# Designing a minibinder for ribosome-binding factor A

The target is ribosome-binding factor A from Actinomycetota, and the sequence used here may be just one domain of it. Its binding site combines a largely nonpolar helix face, the edge of a β-strand and an adjoining loop.

Target sequence: MADSPTVEHFSQSNPAGPGQGDVAALLRRVADSLDELGDVQVQDVVFGSAVTAGEDDLHVTVYFHREPRRR

Starting binder, 75 residues: SVEIKAEGMSDEDKEKIQKPGEKVQEALAEFISKKGGVSDELIDKLVEALREVLELKRKLKDKYPDFEVTQRANN

The starting binder pairs its second strand with the target's strand through the backbones of binder V69, Q71 and A73. Its two helices cover nonpolar target residues, including V23, L27, V30, V45 and F47.

All structures and outcomes here are predicted by a model, and none has been tested in an experiment. Each mutant is made by editing the running best binder, initially the starting design, and is compared with it.

## Mutant 1

Q: Is G to N at position 36 an improvement or a regression over the running best?

A: Neither; predicted binding is on par, and the edit is dropped. Binder G36, in a loop, grazes target D35, while N36 finds no lasting partner. The salt bridge between binder K57 and target D56 also disappears, at no evident cost.

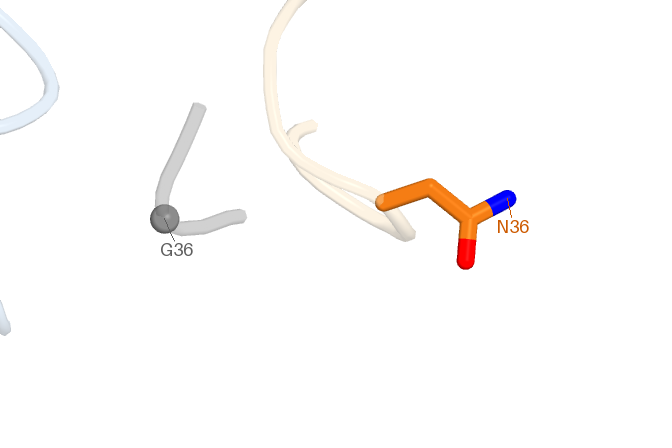
G to N at position 36, with the old binder overlaid on the new pose, the old residue gray and the new one orange; target residues, blue in close-ups, are too distant to appear here. Dashes in these pictures mark polar contacts in a single prediction; the description keeps to bonds found in a majority of the models.

## Mutant 2

Q: Does R to K at position 72 weaken the interaction between binder and target?

A: No, the modelled interaction is essentially unaffected. On the binder's strand, R72 forms a salt bridge with target D44 and rests against target V46. K72 keeps the positive charge and touches both residues without forming the bridge, which suggests that the bridge contributes little. R72 stays.

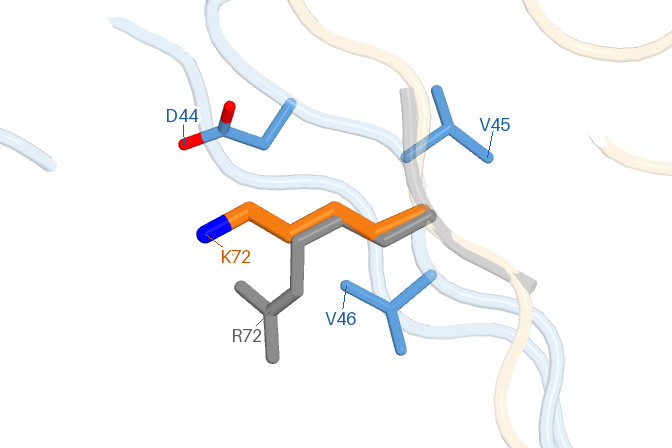
R to K at position 72, beside target D44, V45 and V46.

## Mutant 3

Q: Do R to A at position 72 and N to E at position 75 give a better, worse or equivalent binder?

A: Equivalent, by prediction, so neither is kept. The small binder A72 gives up the salt bridge and only skims the target's strand. At the binder's tail, N75 pairs with the backbone of target Q43, whereas the backbone of E75 bonds to target D44.

Binder A73 and N74 gain hydrogen bonds nearby, while binder K57 loses its salt bridge and binder E68 its contact with target A50. These gains and losses may cancel.

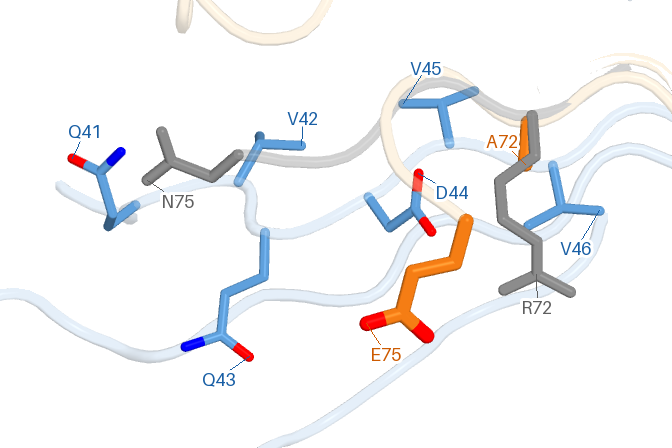
R to A at position 72 and N to E at position 75, along target Q41 through V46.

## Mutant 4

Q: In terms of binding, is E to V at position 68 an improvement or a regression?

A: Neither; it is predicted to perform on par. Binder E68, on the strand, lies against target A50, while V68 only brushes target S49. V generally suits β-strands, but that brings no visible benefit here, and E68 remains.

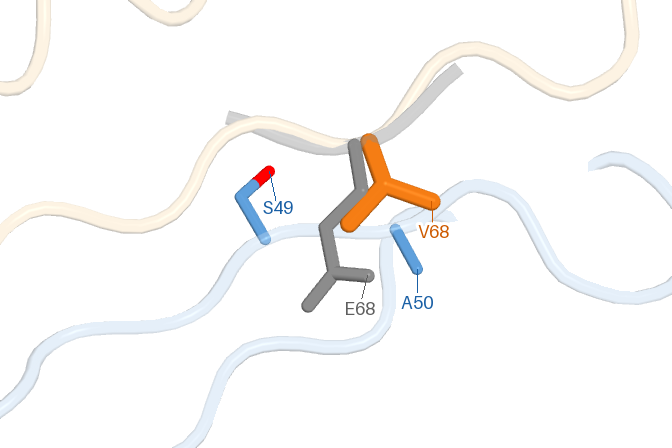
E to V at position 68, near target S49 and A50.

## Mutant 5

Q: Do D to N at position 66 and R to N at position 72 weaken the interaction?

A: No, computed binding is about the same, and both edits are set aside. Binder loop position 66 has no stable contact as either D or N. Binder N72 still touches target V46 but cannot form a salt bridge with target D44, another sign that this charge pair is dispensable.

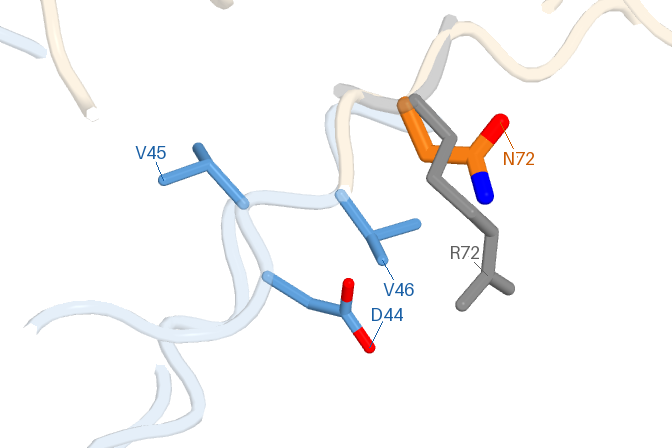
R to N at position 72, with target D44, V45 and V46.

## Mutant 6

Q: How does F to L at position 67 rate: better binder, worse binder or equivalent?

A: Equivalent in the model, so the running best is unchanged. In a binder loop, F67 makes glancing contact with target A50 and V51, and the smaller L67 with A50 alone. The aromatic ring appears to offer the interface little. Binder K57 again loses its salt bridge.

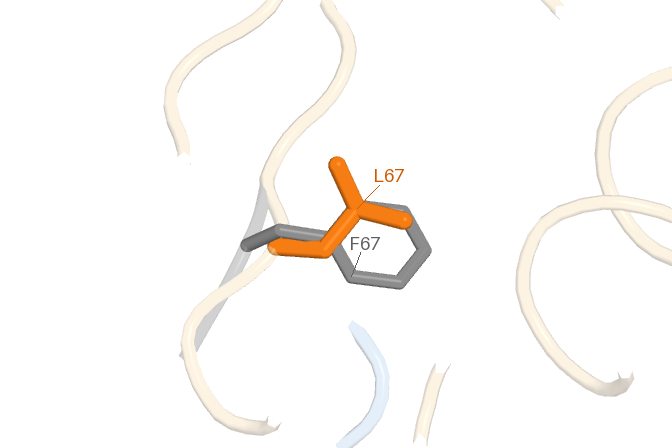
F to L at position 67, with no target residue near enough to draw.

## Mutant 7

Q: Are V to M at position 47 and D to L at position 66 together an improvement or a regression?

A: Neither; expected binding is on par, and the pair is dropped. On the binder's second helix, M47 meets target V23 and A24 just as V47 does. Binder L66 gains a faint touch on target V51, which D66 lacks. Elsewhere, binder L50 and L54 lose contact with target V23 and L58, respectively.

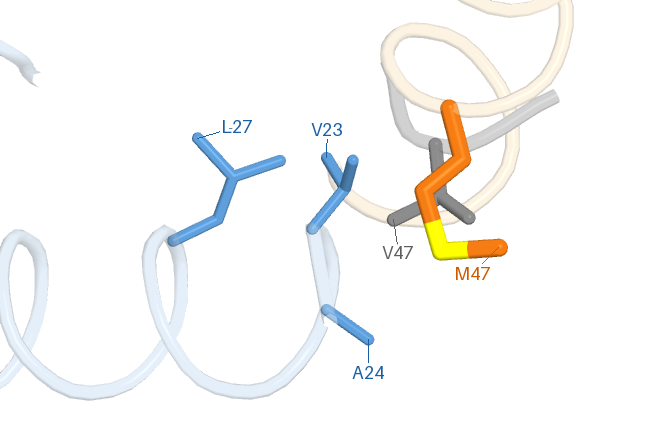
V to M at position 47, facing target V23, A24 and L27.

## Mutant 8

Q: Does Q to T at position 71 weaken the interaction?

A: No, it is predicted to be essentially unaffected, and Q71 stays. Either binder residue pairs with target F47 backbone to backbone. This bond needs no particular side chain, and the β-branched T is well suited to a strand. The salt bridge from binder K57 is lost once more without a clear penalty.

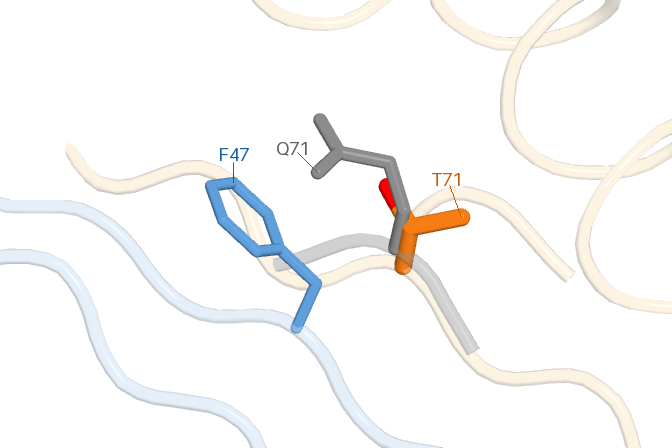
Q to T at position 71, beside target F47.

## Mutant 9

Q: Taken alone, does V to M at position 47 make a better, worse or equivalent binder?

A: An equivalent one, according to the prediction. The longer, flexible M reaches the same target residues as V, namely V23 and A24, so this patch seems content with either nonpolar side chain. The starting design is still the running best.

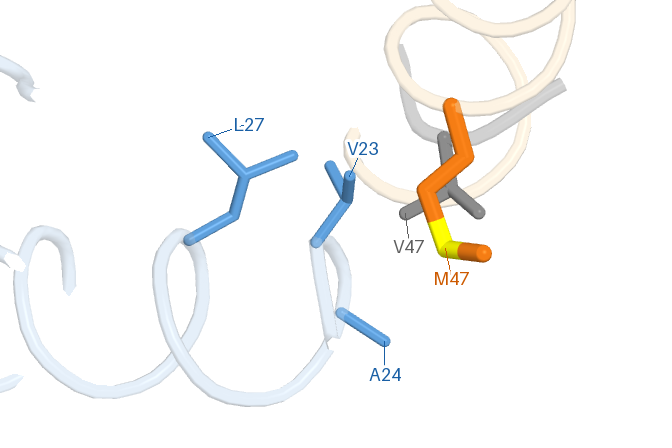
V to M at position 47, with target V23, A24 and L27.

## Mutant 10

Q: Is K to Q at position 57 an improvement or a regression over the running best?

A: An improvement in predicted binding, and it becomes the running best. On the binder's second helix, K57 touches target V51 and forms a salt bridge with target D56. Q57 keeps the V51 contact, settles against target S49, and hydrogen-bonds to that residue's backbone and side chain.

A neutral amide can both donate and accept hydrogen bonds. That probably serves this spot better than a salt bridge that earlier mutants lose without apparent harm.

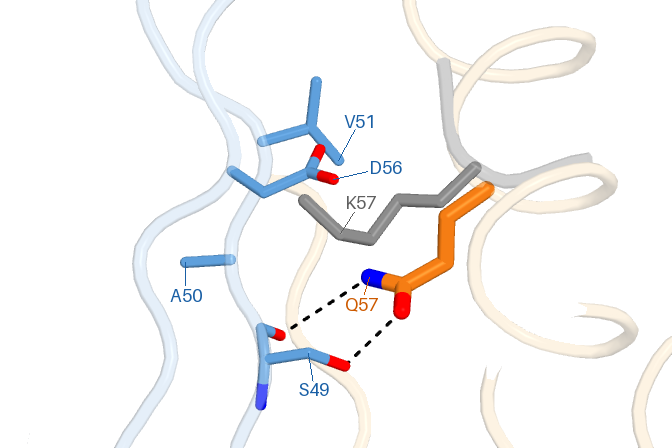
K to Q at position 57, among target S49, A50, V51 and D56.

## Mutant 11

Q: Do I to E at position 32 and K to N at position 35 weaken the interaction?

A: No, the modelled interaction tightens, and both edits are carried forward. On the binder's first helix, I32 contacts target D44 and V45 in the running best, while E32 lies against target V42 and V45. In the following binder loop, K35 hardly reaches target Q41, but N35 nestles against Q41 and V42 and hydrogen-bonds to the target backbone at V40 and V42.

Binder F31 and A73 gain contacts, and binder N75 loses hydrogen bonds. A short amide satisfying exposed backbone groups is a plausible cause of the gain, but neither edit is tested alone.

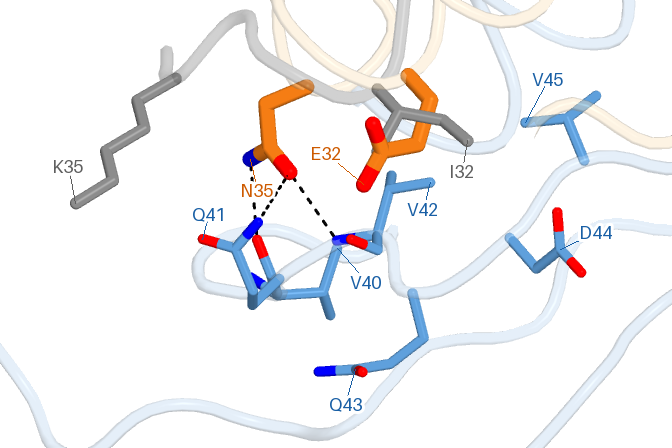
I to E at position 32 and K to N at position 35, along target V40 through V45.

## Mutant 12

Q: How do F to W at position 31 and E to D at position 68 rate: better binder, worse binder or equivalent?

A: A far worse binder by prediction, so both are discarded. Binder F31, on the first helix, sits among target V30, A31, L34 and V45. W31 keeps these contacts except A31, and its binder neighbor E32 loses target V42 and V45. Nonpolar contacts also shift at binder L28, L50 and L54. Binder position 68 only skirts the target as either E or D.

The larger ring may fit poorly between the target's helix and strand, although D, a poor strand former, could share the blame.

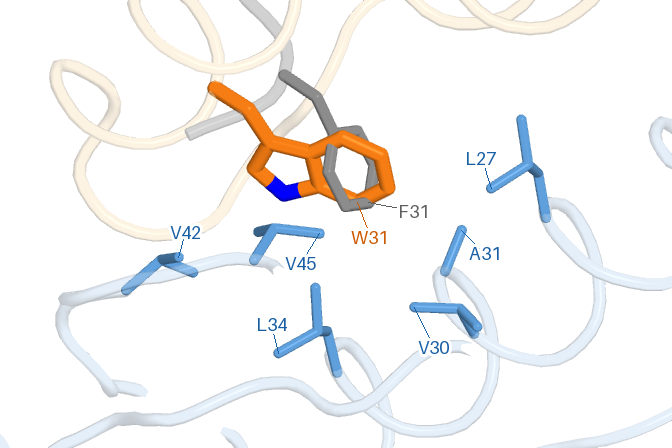
F to W at position 31, among target L27, V30, A31, L34, V42 and V45.

## Mutant 13

Q: On the present running best, is F to L at position 67 an improvement or a regression?

A: An improvement in computed binding, and it is kept. Binder F67 lightly touches target S49 and A50, and L67 adds only a similar touch on V51. Binder V69 gains a hydrogen bond from its backbone to target S49, while binder L28 loses target F47.

These contacts do not clearly explain the gain. The same edit is neutral in mutant 6, so its value seems to depend on the surrounding sequence.

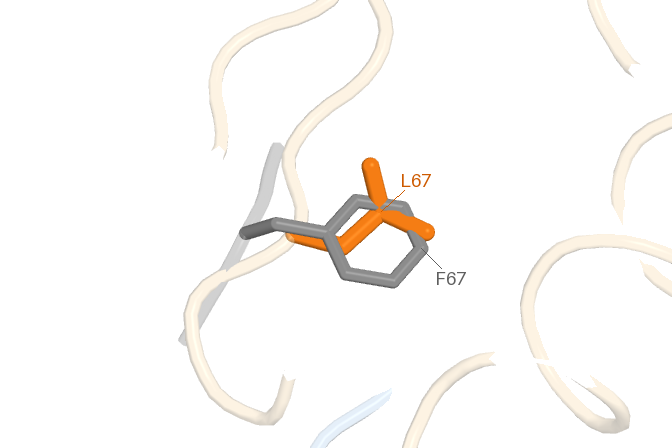
F to L at position 67, with no target residue within drawing range.

## Mutant 14

Q: Does L to I at position 50 weaken the interaction?

A: No, the interaction is predicted to tighten, and I50 joins the running best. From the binder's second helix, both L and I press against target V23 and F47. Binder L28 regains target F47, and binder V69 loses its recently added hydrogen bond. I is the same size as L but branches nearer the backbone, so a subtly better fit may be responsible.

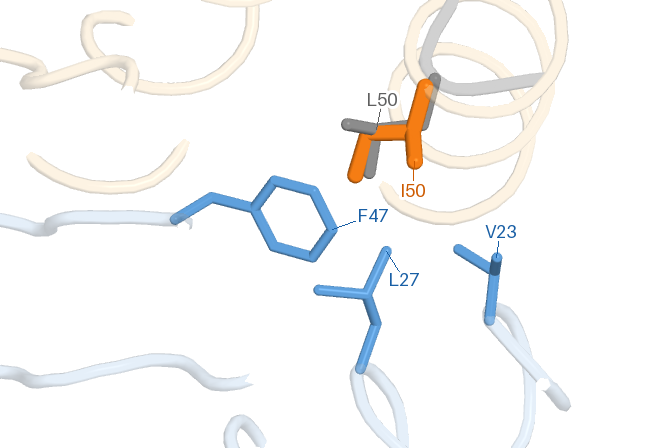
L to I at position 50, with target V23, L27 and F47.

## Mutant 15

Q: Do R to E at position 51 and Q to N at position 71 give a better, worse or equivalent binder?

A: A worse binder in the model, and neither is kept. On the binder's second helix, R51 grazes target V23 and A24, and E51 only V23. Binder N71 preserves the backbone pairing with target F47. Binder R58 and K61 lose contact with target V51, though binder L28 and E68 gain contacts.

The charge reversal may disturb the helix, or N may suit the strand less well than Q. This mutant cannot separate the two.

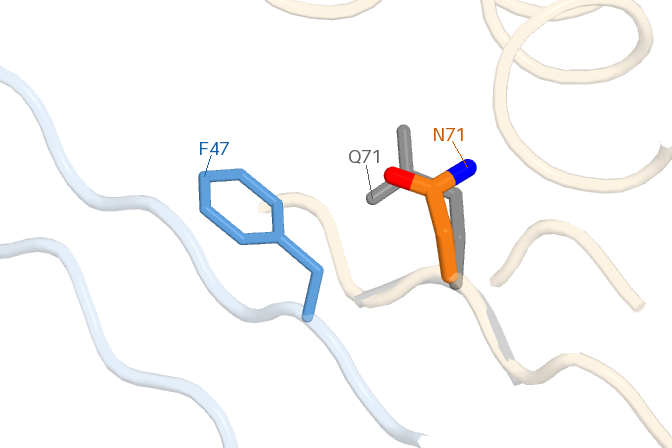
Q to N at position 71, next to target F47.

## Mutant 16

Q: Are Q to N at position 71 and N to S at position 74 together an improvement or a regression?

A: A regression in predicted binding, so the running best stands. Binder N71 again pairs with target F47. In the binder's tail, N74 hydrogen-bonds to the backbone of target Q43 and both touches and bonds to target D44, whereas S74 bonds only to D44. Binder N35 and A73 also lose hydrogen bonds, while some side-chain contacts are gained.

N71 appears in two losing mutants, while T is tolerated in mutant 8. This fits the low strand propensity of N, but N71 is never tested alone, and the sparser bonding at the tail may matter too.

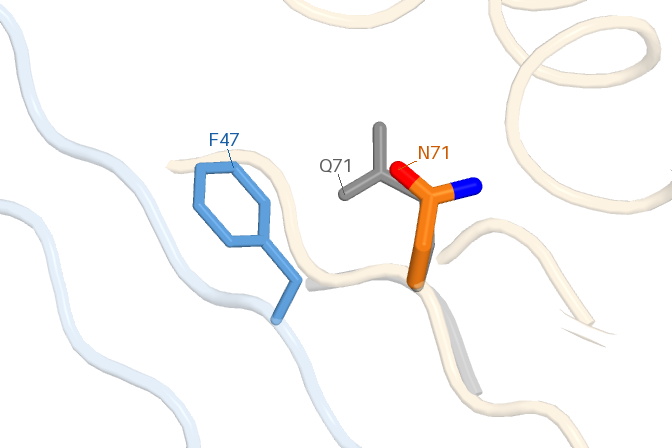
Q to N at position 71, shown with target F47.

## The best design

Final sequence: SVEIKAEGMSDEDKEKIQKPGEKVQEALAEFESKNGGVSDELIDKLVEAIREVLELQRKLKDKYPDLEVTQRANN

The overall best is mutant 14, which is predicted to bind far better than the start and has a confidently modelled interface. It carries I to E at position 32, K to N at position 35, L to I at position 50, K to Q at position 57 and F to L at position 67.

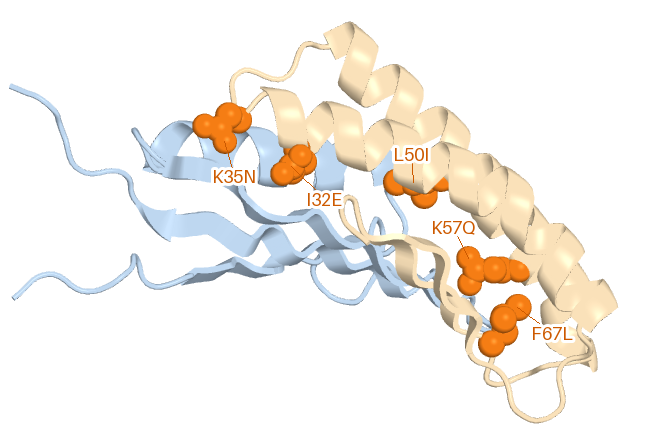
The whole final complex, with the target pale blue, the binder pale orange and the side chains that differ from the start as orange spheres.

## What this target wants from a binder

The predictions favor a binder that extends the target's sheet, with binder V69, Q71 and A73 pairing to the backbones of target S49, F47 and V45. Beside this strand, they favor a nonpolar surface built from binder L28, F31, L46, V47, I50 and L54. Shape seems to count for more than bulk: I is preferred to L at position 50, and M adds nothing at 47. L at loop position 67 helps only in the later background.

At the rim, the predictions favor neutral amides that reach the target's backbone: binder Q57 at target S49, and binder N35, introduced together with E32, at target V40 and V42. Binder N74 may play a similar part. Salt bridges from binder positions 57 and 72 appear unnecessary.

The predictions argue most strongly against combining W31 with D68 in the binder, and they also disfavor N71 paired with either E51 or S74. The safer choices are F at position 31 and a strand-compatible residue such as Q or T at position 71.